# Antibody Fv substitutions against a TIGR02301 family protein from Limoniibacter endophyticus

Target sequence: MRALLCAGLLAPLPVHAQVPYEKELLRLAEILGSLHYLRNLCGEEGGIWRNEMQKLIEIEKPDEAHRSRMIANFNRGYRSYGELYRQCTPMAVQVIERYTEEGGKIAETMSGRYGP

Starting Fv, with each chain numbered sequentially: VH: QVQLQQSDAELVKPGASVKISCKASGYKFKLYPMHWVKQKPEQGLEWIGYIEPLFGDTKYNEKFKGKATLTADKSSSTAYMQLNSLTSEDSAVYFCKMEIFGYWGQGTTLTVSS VL: DIVMTQSQKFMSTSLGNRVSVTCKASQNVKNSVAWFQQKPGQSPKTLIYSASRRASGVPDRFTGSGSGTDFTLTINNVQSEDLAEYFCQQGESDHLTFGGGTKLEIK

The predicted pose of the binder on its target:
Amino acid sequence: MRALLCAGLLAPLPVHAQVPYEKELLRLAEILGSLHYLRNLCGEEGGIWRNEMQKLIEIEKPDEAHRSRMIANFNRGYRSYGELYRQCTPMAVQVIERYTEEGGKIAETMSGRYGP
Amino acid sequence: QVQLQQSDAELVKPGASVKISCKASGYKFKLYPMHWVKQKPEQGLEWIGYIEPLFGDTKYNEKFKGKATLTADKSSSTAYMQLNSLTSEDSAVYFCKMEIFGYWGQGTTLTVSS
Amino acid sequence: DIVMTQSQKFMSTSLGNRVSVTCKASQNVKNSVAWFQQKPGQSPKTLIYSASRRASGVPDRFTGSGSGTDFTLTINNVQSEDLAEYFCQQGESDHLTFGGGTKLEIK
Repeated sequence: MRALLCAGLLAPLPVHAQVPYEKELLRLAEILGSLHYLRNLCGEEGGIWRNEMQKLIEIEKPDEAHRSRMIANFNRGYRSYGELYRQCTPMAVQVIERYTEEGGKIAETMSGRYGP
Repeated sequence: QVQLQQSDAELVKPGASVKISCKASGYKFKLYPMHWVKQKPEQGLEWIGYIEPLFGDTKYNEKFKGKATLTADKSSSTAYMQLNSLTSEDSAVYFCKMEIFGYWGQGTTLTVSS
Repeated sequence: DIVMTQSQKFMSTSLGNRVSVTCKASQNVKNSVAWFQQKPGQSPKTLIYSASRRASGVPDRFTGSGSGTDFTLTINNVQSEDLAEYFCQQGESDHLTFGGGTKLEIK
């Protein structure tokens, strides 16, 4: 790794410092994966929520290690419901709504700390 | 029980703007994307874009960037589409729709005429 | 953009017959295809989503099939209320696109 330790040694170089909101980002990635599966199961075609995951990566610009963890969480969320929900049941819709609300709260929290 | 109620037909002059509403009921509005679609008489359907309120995101068909602006008011469960700089090519029926429950609004006819 | 092609603009049939409306995508869209029915002066009504799943309240005589690039809406035992225009839609890409429509008539 090319961490440079130069003048200004009194300030640490946070090359692999904890990413702000890391737990929230990983949970949001997982939620987006679950929503991608369940919403497709229920007739919301295409990849709106997969695209939201891509936008999240583009905005946050994580290093390779953190990016891999976010992708792994998205994939885990996607697979979590594959065996439990093969049809769009009322319970699947309840899970969609719960996770959508949780994801929205996470996004509000992150926006309030870094937004303009 | 899900209903998408659109605003009434509009007759407007070229160069004007119009704002079409789509009031949703019977479901949790803020949790689902709303799509907008254009249909000219005897022609196909054309996707304009969507708004999804969870993250405040919109996405537009490139053809409609600058023409259409999609917004939503969660407190009234109402989606809006504003169309700017109207010409006769904007005369059409406009629909709001959502995919997950398969519902469409009743359509709003826009006529742009001198 | 993914082009959805409905090669038959018009189809004629008799009550009770079986008809098939076809839709071809310009590239692989997996199963992300929906079918709509639109009667004159009305909004479209969703019949089929995910290529083969019937929307709530849609009669069993409507069936969807296909995957990849070739999709079919089959109407069995055509009824008078089935006289409408039928559209396909792909949702696999970021950008929804629609087929040009097929008008079903009775002769």

All structures and binding outcomes here were computed, not measured.

## Heavy-chain Y32R

Heavy-chain Y32R, in CDR-H1, gave a large predicted loss against the starting design. The tyrosine had hydrogen-bonded to target E97 and rested against it, whereas the mutant could not be placed reliably on the target. Arginine might seem a natural partner for glutamate, but a long, flexible cation was probably a poor stand-in for a ring, particularly near target R39.

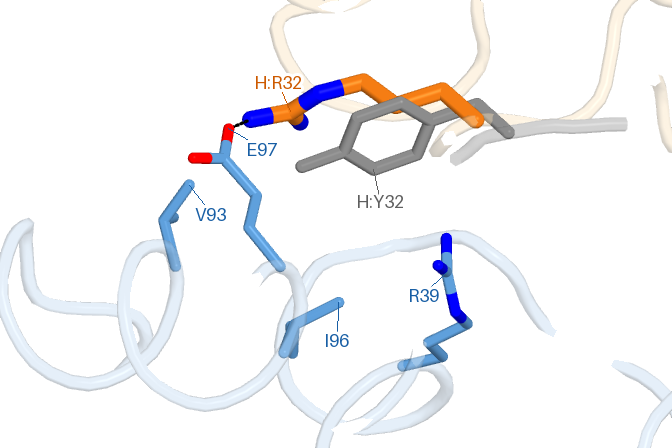
Heavy-chain Y32R near target R39, V93, I96 and E97, with the old side chain gray, the new one orange and target residues blue. In every panel, a dashed line is a polar contact in that particular model; the text goes by what most predictions agree on, which may be fewer bonds.

## Light-chain A55Y

Light-chain A55Y, in CDR-L2, outperformed the starting design in silico and became the parent sequence. Alanine had made no consistent contact, while tyrosine just reached target C42 and G43, where a helix gives way to a loop. The larger side chain may have filled space at the interface edge, though such faint contact explained little.

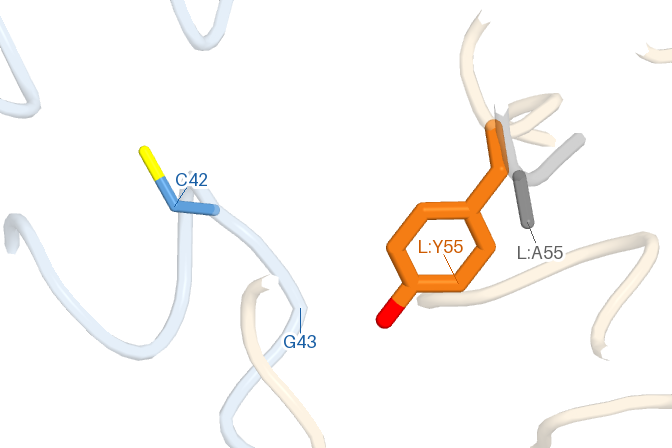
Light-chain A55Y beside target C42 and G43.

## Heavy-chain I100P

With heavy-chain I100P in CDR-H3, the Fv was far less likely to bind, by the model. Isoleucine had lain against target R39 and C42, and the mutant had no dependable binding position. Proline offers less nonpolar reach, lacks a backbone NH and restricts loop shape, any of which could have mattered.

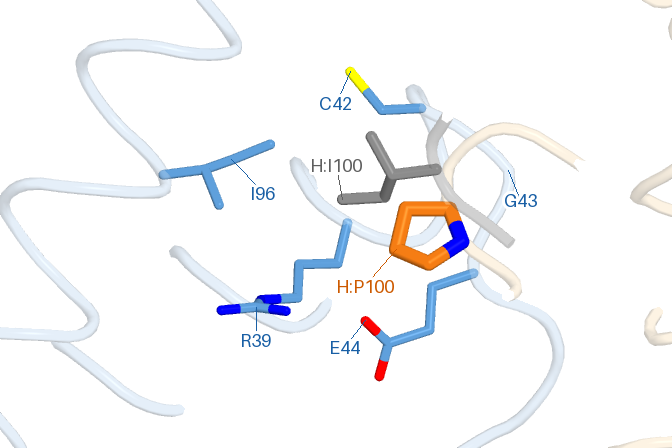
Heavy-chain I100P with target R39, C42, G43, E44 and I96.

## Heavy-chain F55M + E99Q

Heavy-chain F55M + E99Q produced a predicted gain, and both were carried forward. In CDR-H2, phenylalanine had covered target W49, G103, G104 and A107, of which methionine retained only A107. In CDR-H3, glutamine still leaned on target E44 but lost the glutamate's hydrogen bond to the backbone of target E45. Light-chain S32 gained contact with target E45, and the salt bridge from heavy-chain D57 to target K55 disappeared.

The thinner contacts did not explain the gain. Removing a negative charge beside an acidic loop was a plausible reason, but neither substitution was tested alone.

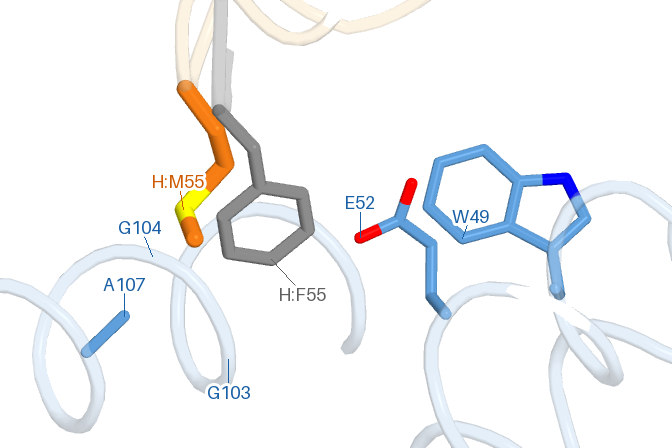
Heavy-chain F55M with target W49, E52, G103, G104 and A107.

## Heavy-chain L31R + P33W

The CDR-H1 pair heavy-chain L31R + P33W badly underperformed the parent sequence in silico. Leucine had sat against target E97, T100 and E101 while making a backbone hydrogen bond to target R39, and proline had fitted against target E44 and W49. No reliable complex emerged. Two bulkier residues may have crowded a close-fitting loop, though their effects could not be separated.

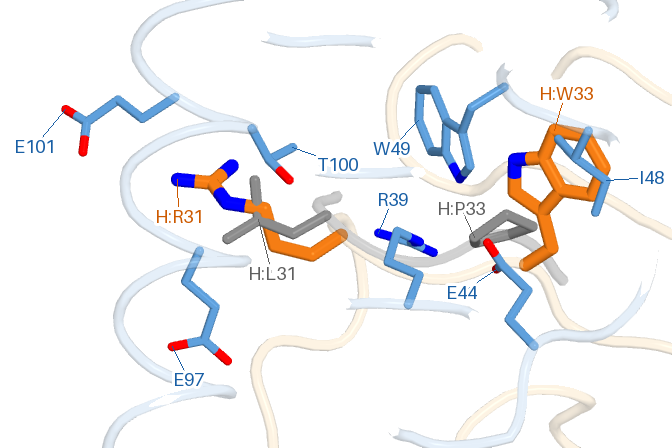
Heavy-chain L31R + P33W among target R39, E44, I48, W49, E97, T100 and E101.

## Heavy-chain Q99G

A large predicted loss followed heavy-chain Q99G. Glutamine had rested on target E44, and without it the model could not settle on a binding position. In this background, glycine may have left a gap or made CDR-H3 too flexible.

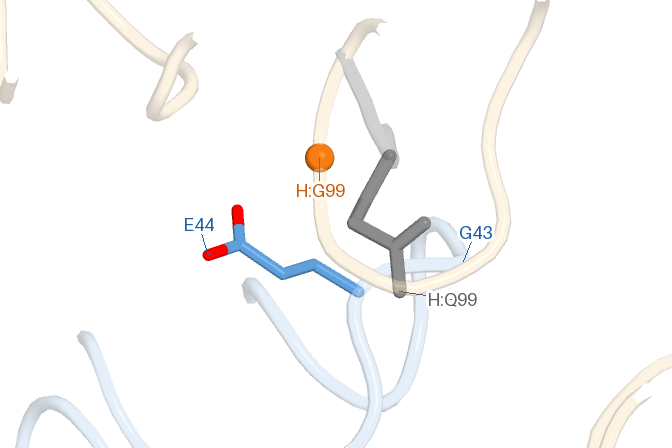
Heavy-chain Q99G next to target G43 and E44.

## Heavy-chain Q99G + F101G

Heavy-chain Q99G + F101G made binding more likely, by the model, and this mutant became the parent sequence. Heavy-chain G99 formed a backbone-to-backbone hydrogen bond with target E45, while G101 gave up the phenylalanine's contact with target V93. Target E45 also changed partners, leaving light-chain S32 and S50 for a salt bridge with heavy-chain K97, a hydrogen bond with light-chain Q89 and contact with light-chain L96.

Adding F101G therefore reversed the outcome of Q99G alone. Removing both side chains probably opened room for target E45 to reach the lysine between the variable domains. F101G was not tested by itself.

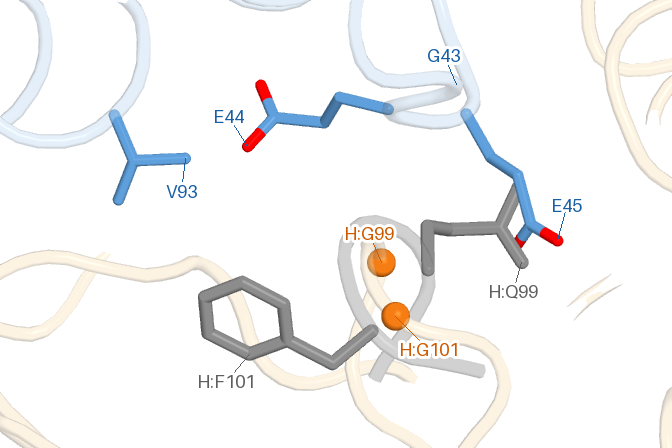
Heavy-chain Q99G + F101G with target G43, E44, E45 and V93.

## Heavy-chain Y50L

Heavy-chain Y50L, in CDR-H2, underperformed in silico. Leucine touched target I48 just as tyrosine had, but heavy-chain E52 lost its contact with target W49 and came close to the like-charged target E52. The broad ring may have helped hold this part of the loop in a favorable position.

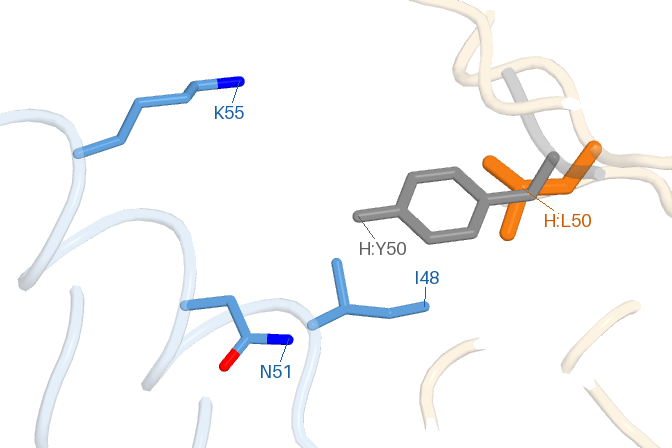
Heavy-chain Y50L near target I48, N51 and K55.

## Heavy-chain M55K

The heavy-chain M55K mutant was less likely to bind, by the model. In the current parent sequence, methionine lay against target E52. Lysine only grazed that glutamate and formed no salt bridge. Heavy-chain E52 again left target W49 and neared target E52, and a new hydrogen bond from light-chain R53 to the backbone of target R86 evidently did not compensate. Nonpolar contact seemed more useful here than an unpaired positive charge.

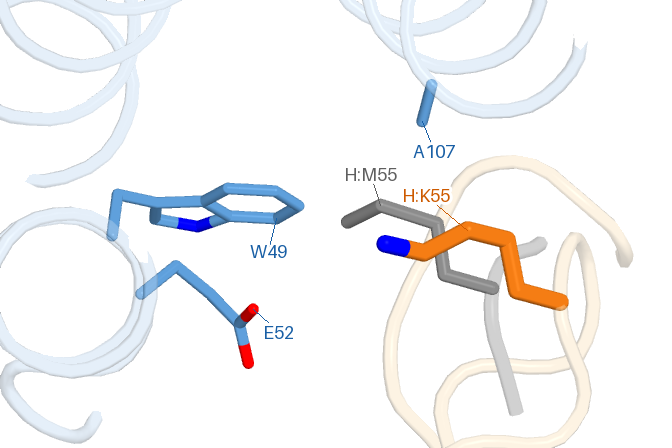
Heavy-chain M55K with target W49, E52 and A107.

## Heavy-chain Y32E + E52Y

Heavy-chain Y32E + E52Y brought a steep predicted loss. The new glutamate formed a salt bridge with target R39 in place of the tyrosine's hydrogen bond and contact with target E97. Heavy-chain Y52 kept contact with target W49 and added T100, and heavy-chain I100 reached target R39.

However, heavy-chain L31 lost its backbone hydrogen bond to target R39 and its contact with target E97, and heavy-chain P33 left target E44. The new salt bridge apparently came at the cost of the overall CDR-H1 fit, although either substitution could have contributed.

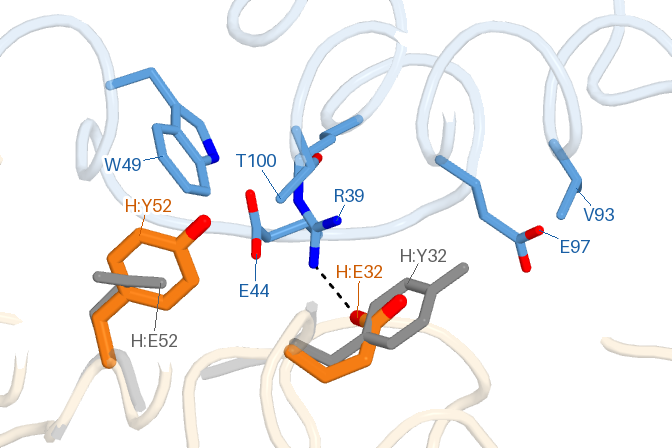
Heavy-chain Y32E + E52Y among target R39, E44, W49, V93, E97 and T100.

## Heavy-chain Y32F

Heavy-chain Y32F registered a predicted loss. Phenylalanine lay against target R39, I96 and E97 but, lacking the hydroxyl, could not hydrogen-bond to E97. Heavy-chain K28 gained contact with target E97, and light-chain E92 made a backbone hydrogen bond to target R50. That these additions were not enough suggested that the polar link from heavy-chain position 32 mattered more than broader contact.

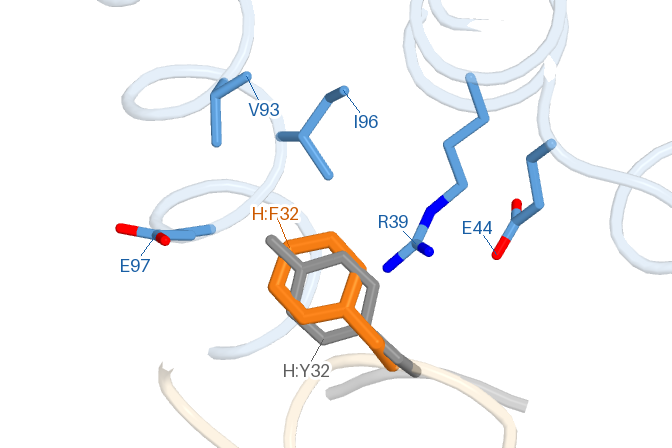
Heavy-chain Y32F with target R39, E44, V93, I96 and E97.

## Heavy-chain K28V

By the model, heavy-chain K28V left the Fv much less likely to bind. This CDR-H1 lysine had formed a salt bridge with target E97, and the valine mutant yielded no trustworthy complex. Valine has neither the charge nor the reach for that pairing, which probably helped anchor the loop.

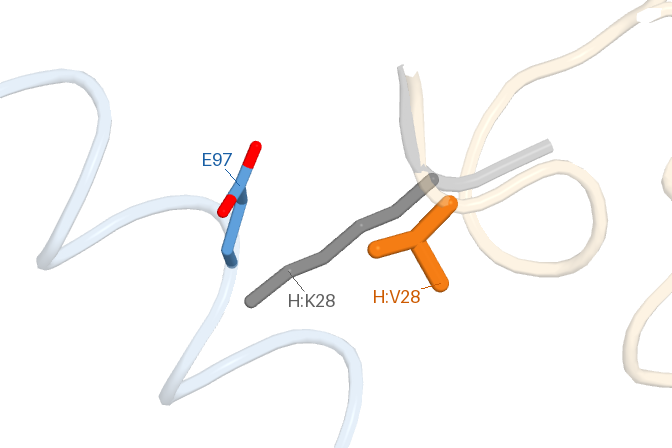
Heavy-chain K28V laid onto the pose of the parent sequence, beside target E97.

## Heavy-chain K28F + L54V

Heavy-chain K28F + L54V underperformed by a wide margin in silico. Lysine had paired with target E97, and the CDR-H2 leucine had rested on target T100 and G104. The mutant's position on the target was uncertain. Losing the lysine might have sufficed, as with K28V, so the cost of the shorter valine remained unknown.

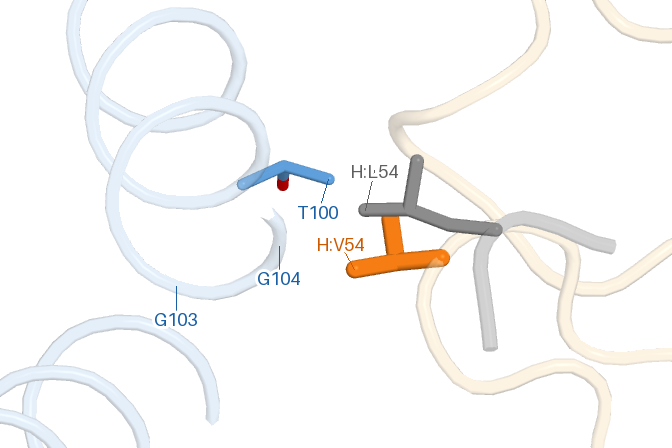
Heavy-chain L54V near target T100, G103 and G104.

## Heavy-chain P33E

For heavy-chain P33E, the predicted loss was large. Proline had nestled against target E44, I48 and W49, and no dependable arrangement was found with glutamate. A negative charge probably suited neither the nonpolar pair nor the neighboring acid, and the loop also lost proline's rigidity.

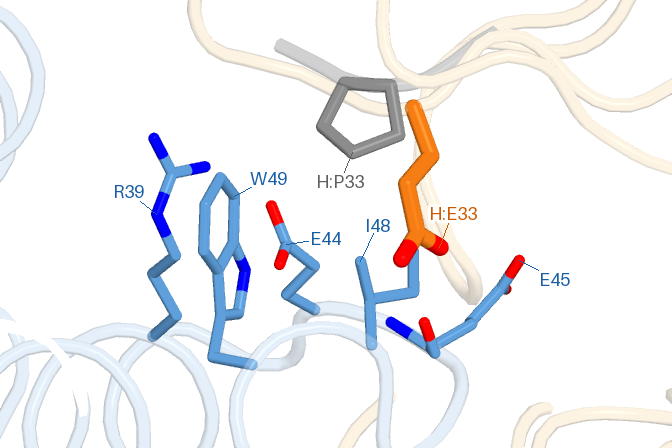
Heavy-chain P33E laid onto the pose of the parent sequence, with target R39, E44, E45, I48 and W49.

## Heavy-chain L31F + G99I

Heavy-chain L31F + G99I fell far behind the parent sequence in silico. Phenylalanine preserved the leucine's contacts with target R39, E97, T100 and E101. Isoleucine touched target E44 but lost the glycine's backbone hydrogen bond to target E45. That glutamate left heavy-chain K97 and light-chain Q89 and L96 and returned to light-chain S50, while light-chain R53 hydrogen-bonded to the backbone of target R86.

The pattern suggested that isoleucine blocked the space used by target E45, though an effect of L31F could not be excluded.

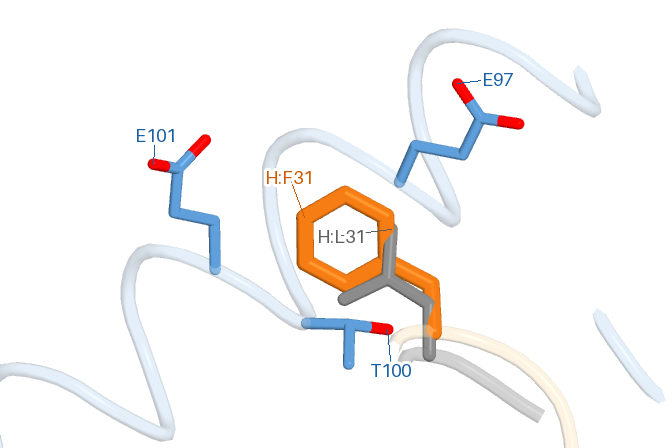
Heavy-chain L31F against target E97, T100 and E101.

## Heavy-chain Y32H

Heavy-chain Y32H delivered a predicted gain and joined the parent sequence. Like tyrosine, histidine hydrogen-bonded to target E97 and lay against it. Light-chain D94 gained a salt bridge with target R50, while heavy-chain G99 lost its backbone hydrogen bond to target E45 and heavy-chain I100 left target E44. The smaller polar ring may have let the Fv settle differently, but this mixed exchange did not clearly explain the gain.

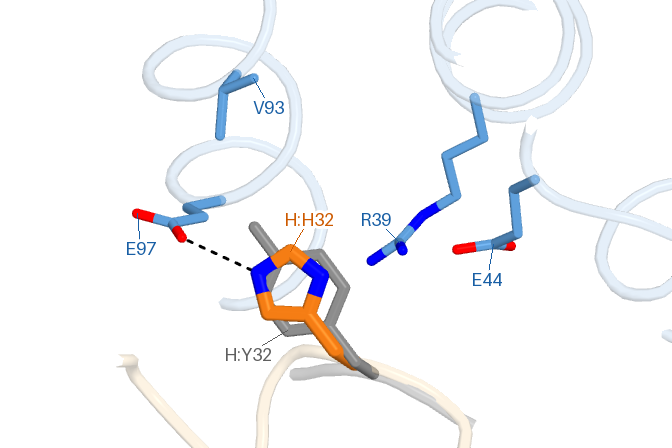
Heavy-chain Y32H with target R39, E44, V93 and E97.

## Heavy-chain L31I

Binding became less likely with heavy-chain L31I, by the model. Isoleucine kept the backbone hydrogen bond to target R39 and contact with target E97 and T100, but no longer touched target E101. Heavy-chain H32 also lost its hydrogen bond to target E97. The loss came despite a new salt bridge from heavy-chain K28 to target E101 and new contacts from heavy-chain I100 to target R39 and E44. Branching close to the backbone may have nudged the adjacent histidine out of line.

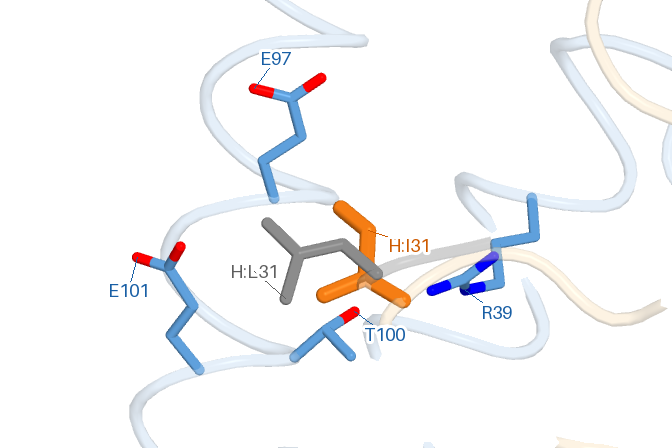
Heavy-chain L31I with target R39, E97, T100 and E101.

## Heavy-chain L31I + I100V

Heavy-chain L31I + I100V showed a large predicted loss. The CDR-H1 changes largely repeated those of L31I alone, including the missing hydrogen bond from heavy-chain H32 to target E97. Valine touched target E44 instead of C42, light-chain Y49 also left target C42, and light-chain R53 left target Q87. Since L31I alone cost less, shortening heavy-chain position 100 appeared to add to the loss, perhaps by loosening the fit around target C42.

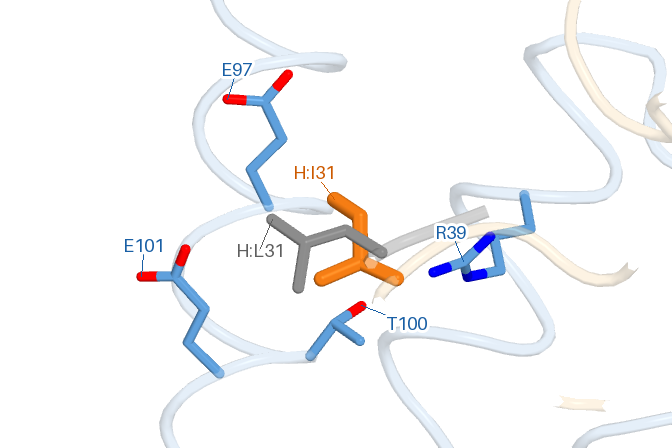
Heavy-chain L31I, from the double mutant, beside target R39, E97, T100 and E101.

## The final sequence

The best design carried heavy-chain Y32H + F55M + E99G + F101G and light-chain A55Y, with heavy-chain position 99 having passed through glutamine. It was far more likely to bind than the starting design, by the model, and its interface was predicted with confidence.

Final Fv: VH: QVQLQQSDAELVKPGASVKISCKASGYKFKLHPMHWVKQKPEQGLEWIGYIEPLMGDTKYNEKFKGKATLTADKSSSTAYMQLNSLTSEDSAVYFCKMGIGGYWGQGTTLTVSS VL: DIVMTQSQKFMSTSLGNRVSVTCKASQNVKNSVAWFQQKPGQSPKTLIYSASRRYSGVPDRFTGSGSGTDFTLTINNVQSEDLAEYFCQQGESDHLTFGGGTKLEIK

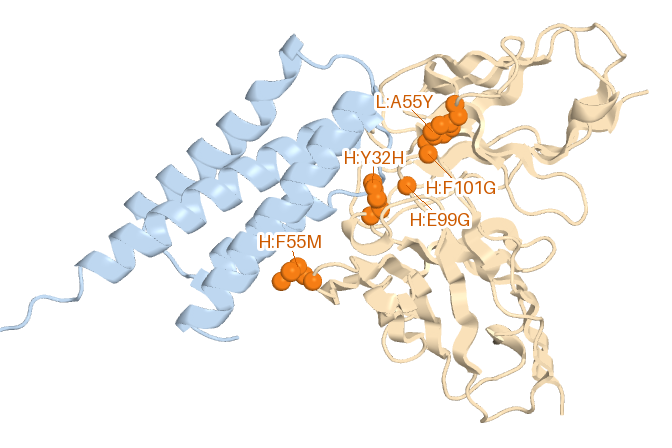
The whole final complex, with the target pale blue, the Fv pale orange and side chains that differ from the start as orange spheres.

## What this target wanted from a binder

The predictions favored a closely fitted CDR-H1 around target E97. That meant lysine at heavy-chain position 28 for the salt bridge, leucine at 31 against the helix, and a hydrogen-bonding ring at 32, with histidine ahead of tyrosine. Heavy-chain P33 and Y50 covered the nonpolar patch at target I48 and W49, and methionine was preferred to lysine at heavy-chain position 55.

At the target's acidic loop, the predictions favored space. Glycines at heavy-chain positions 99 and 101 together appeared to let target E45 pair with heavy-chain K97. Isoleucine at heavy-chain position 100 and tyrosine at light-chain position 55 suited the region around target C42, and light-chain D94 paired with target R50.

The changes to avoid, by the model, were removing heavy-chain K28, putting a charged residue at heavy-chain position 32 or 33, shortening I100, and placing glycine at 99 while F101 remained. Extra contacts seldom helped when they came with the loss of a polar link to target E97 or of the salt bridge to target E45.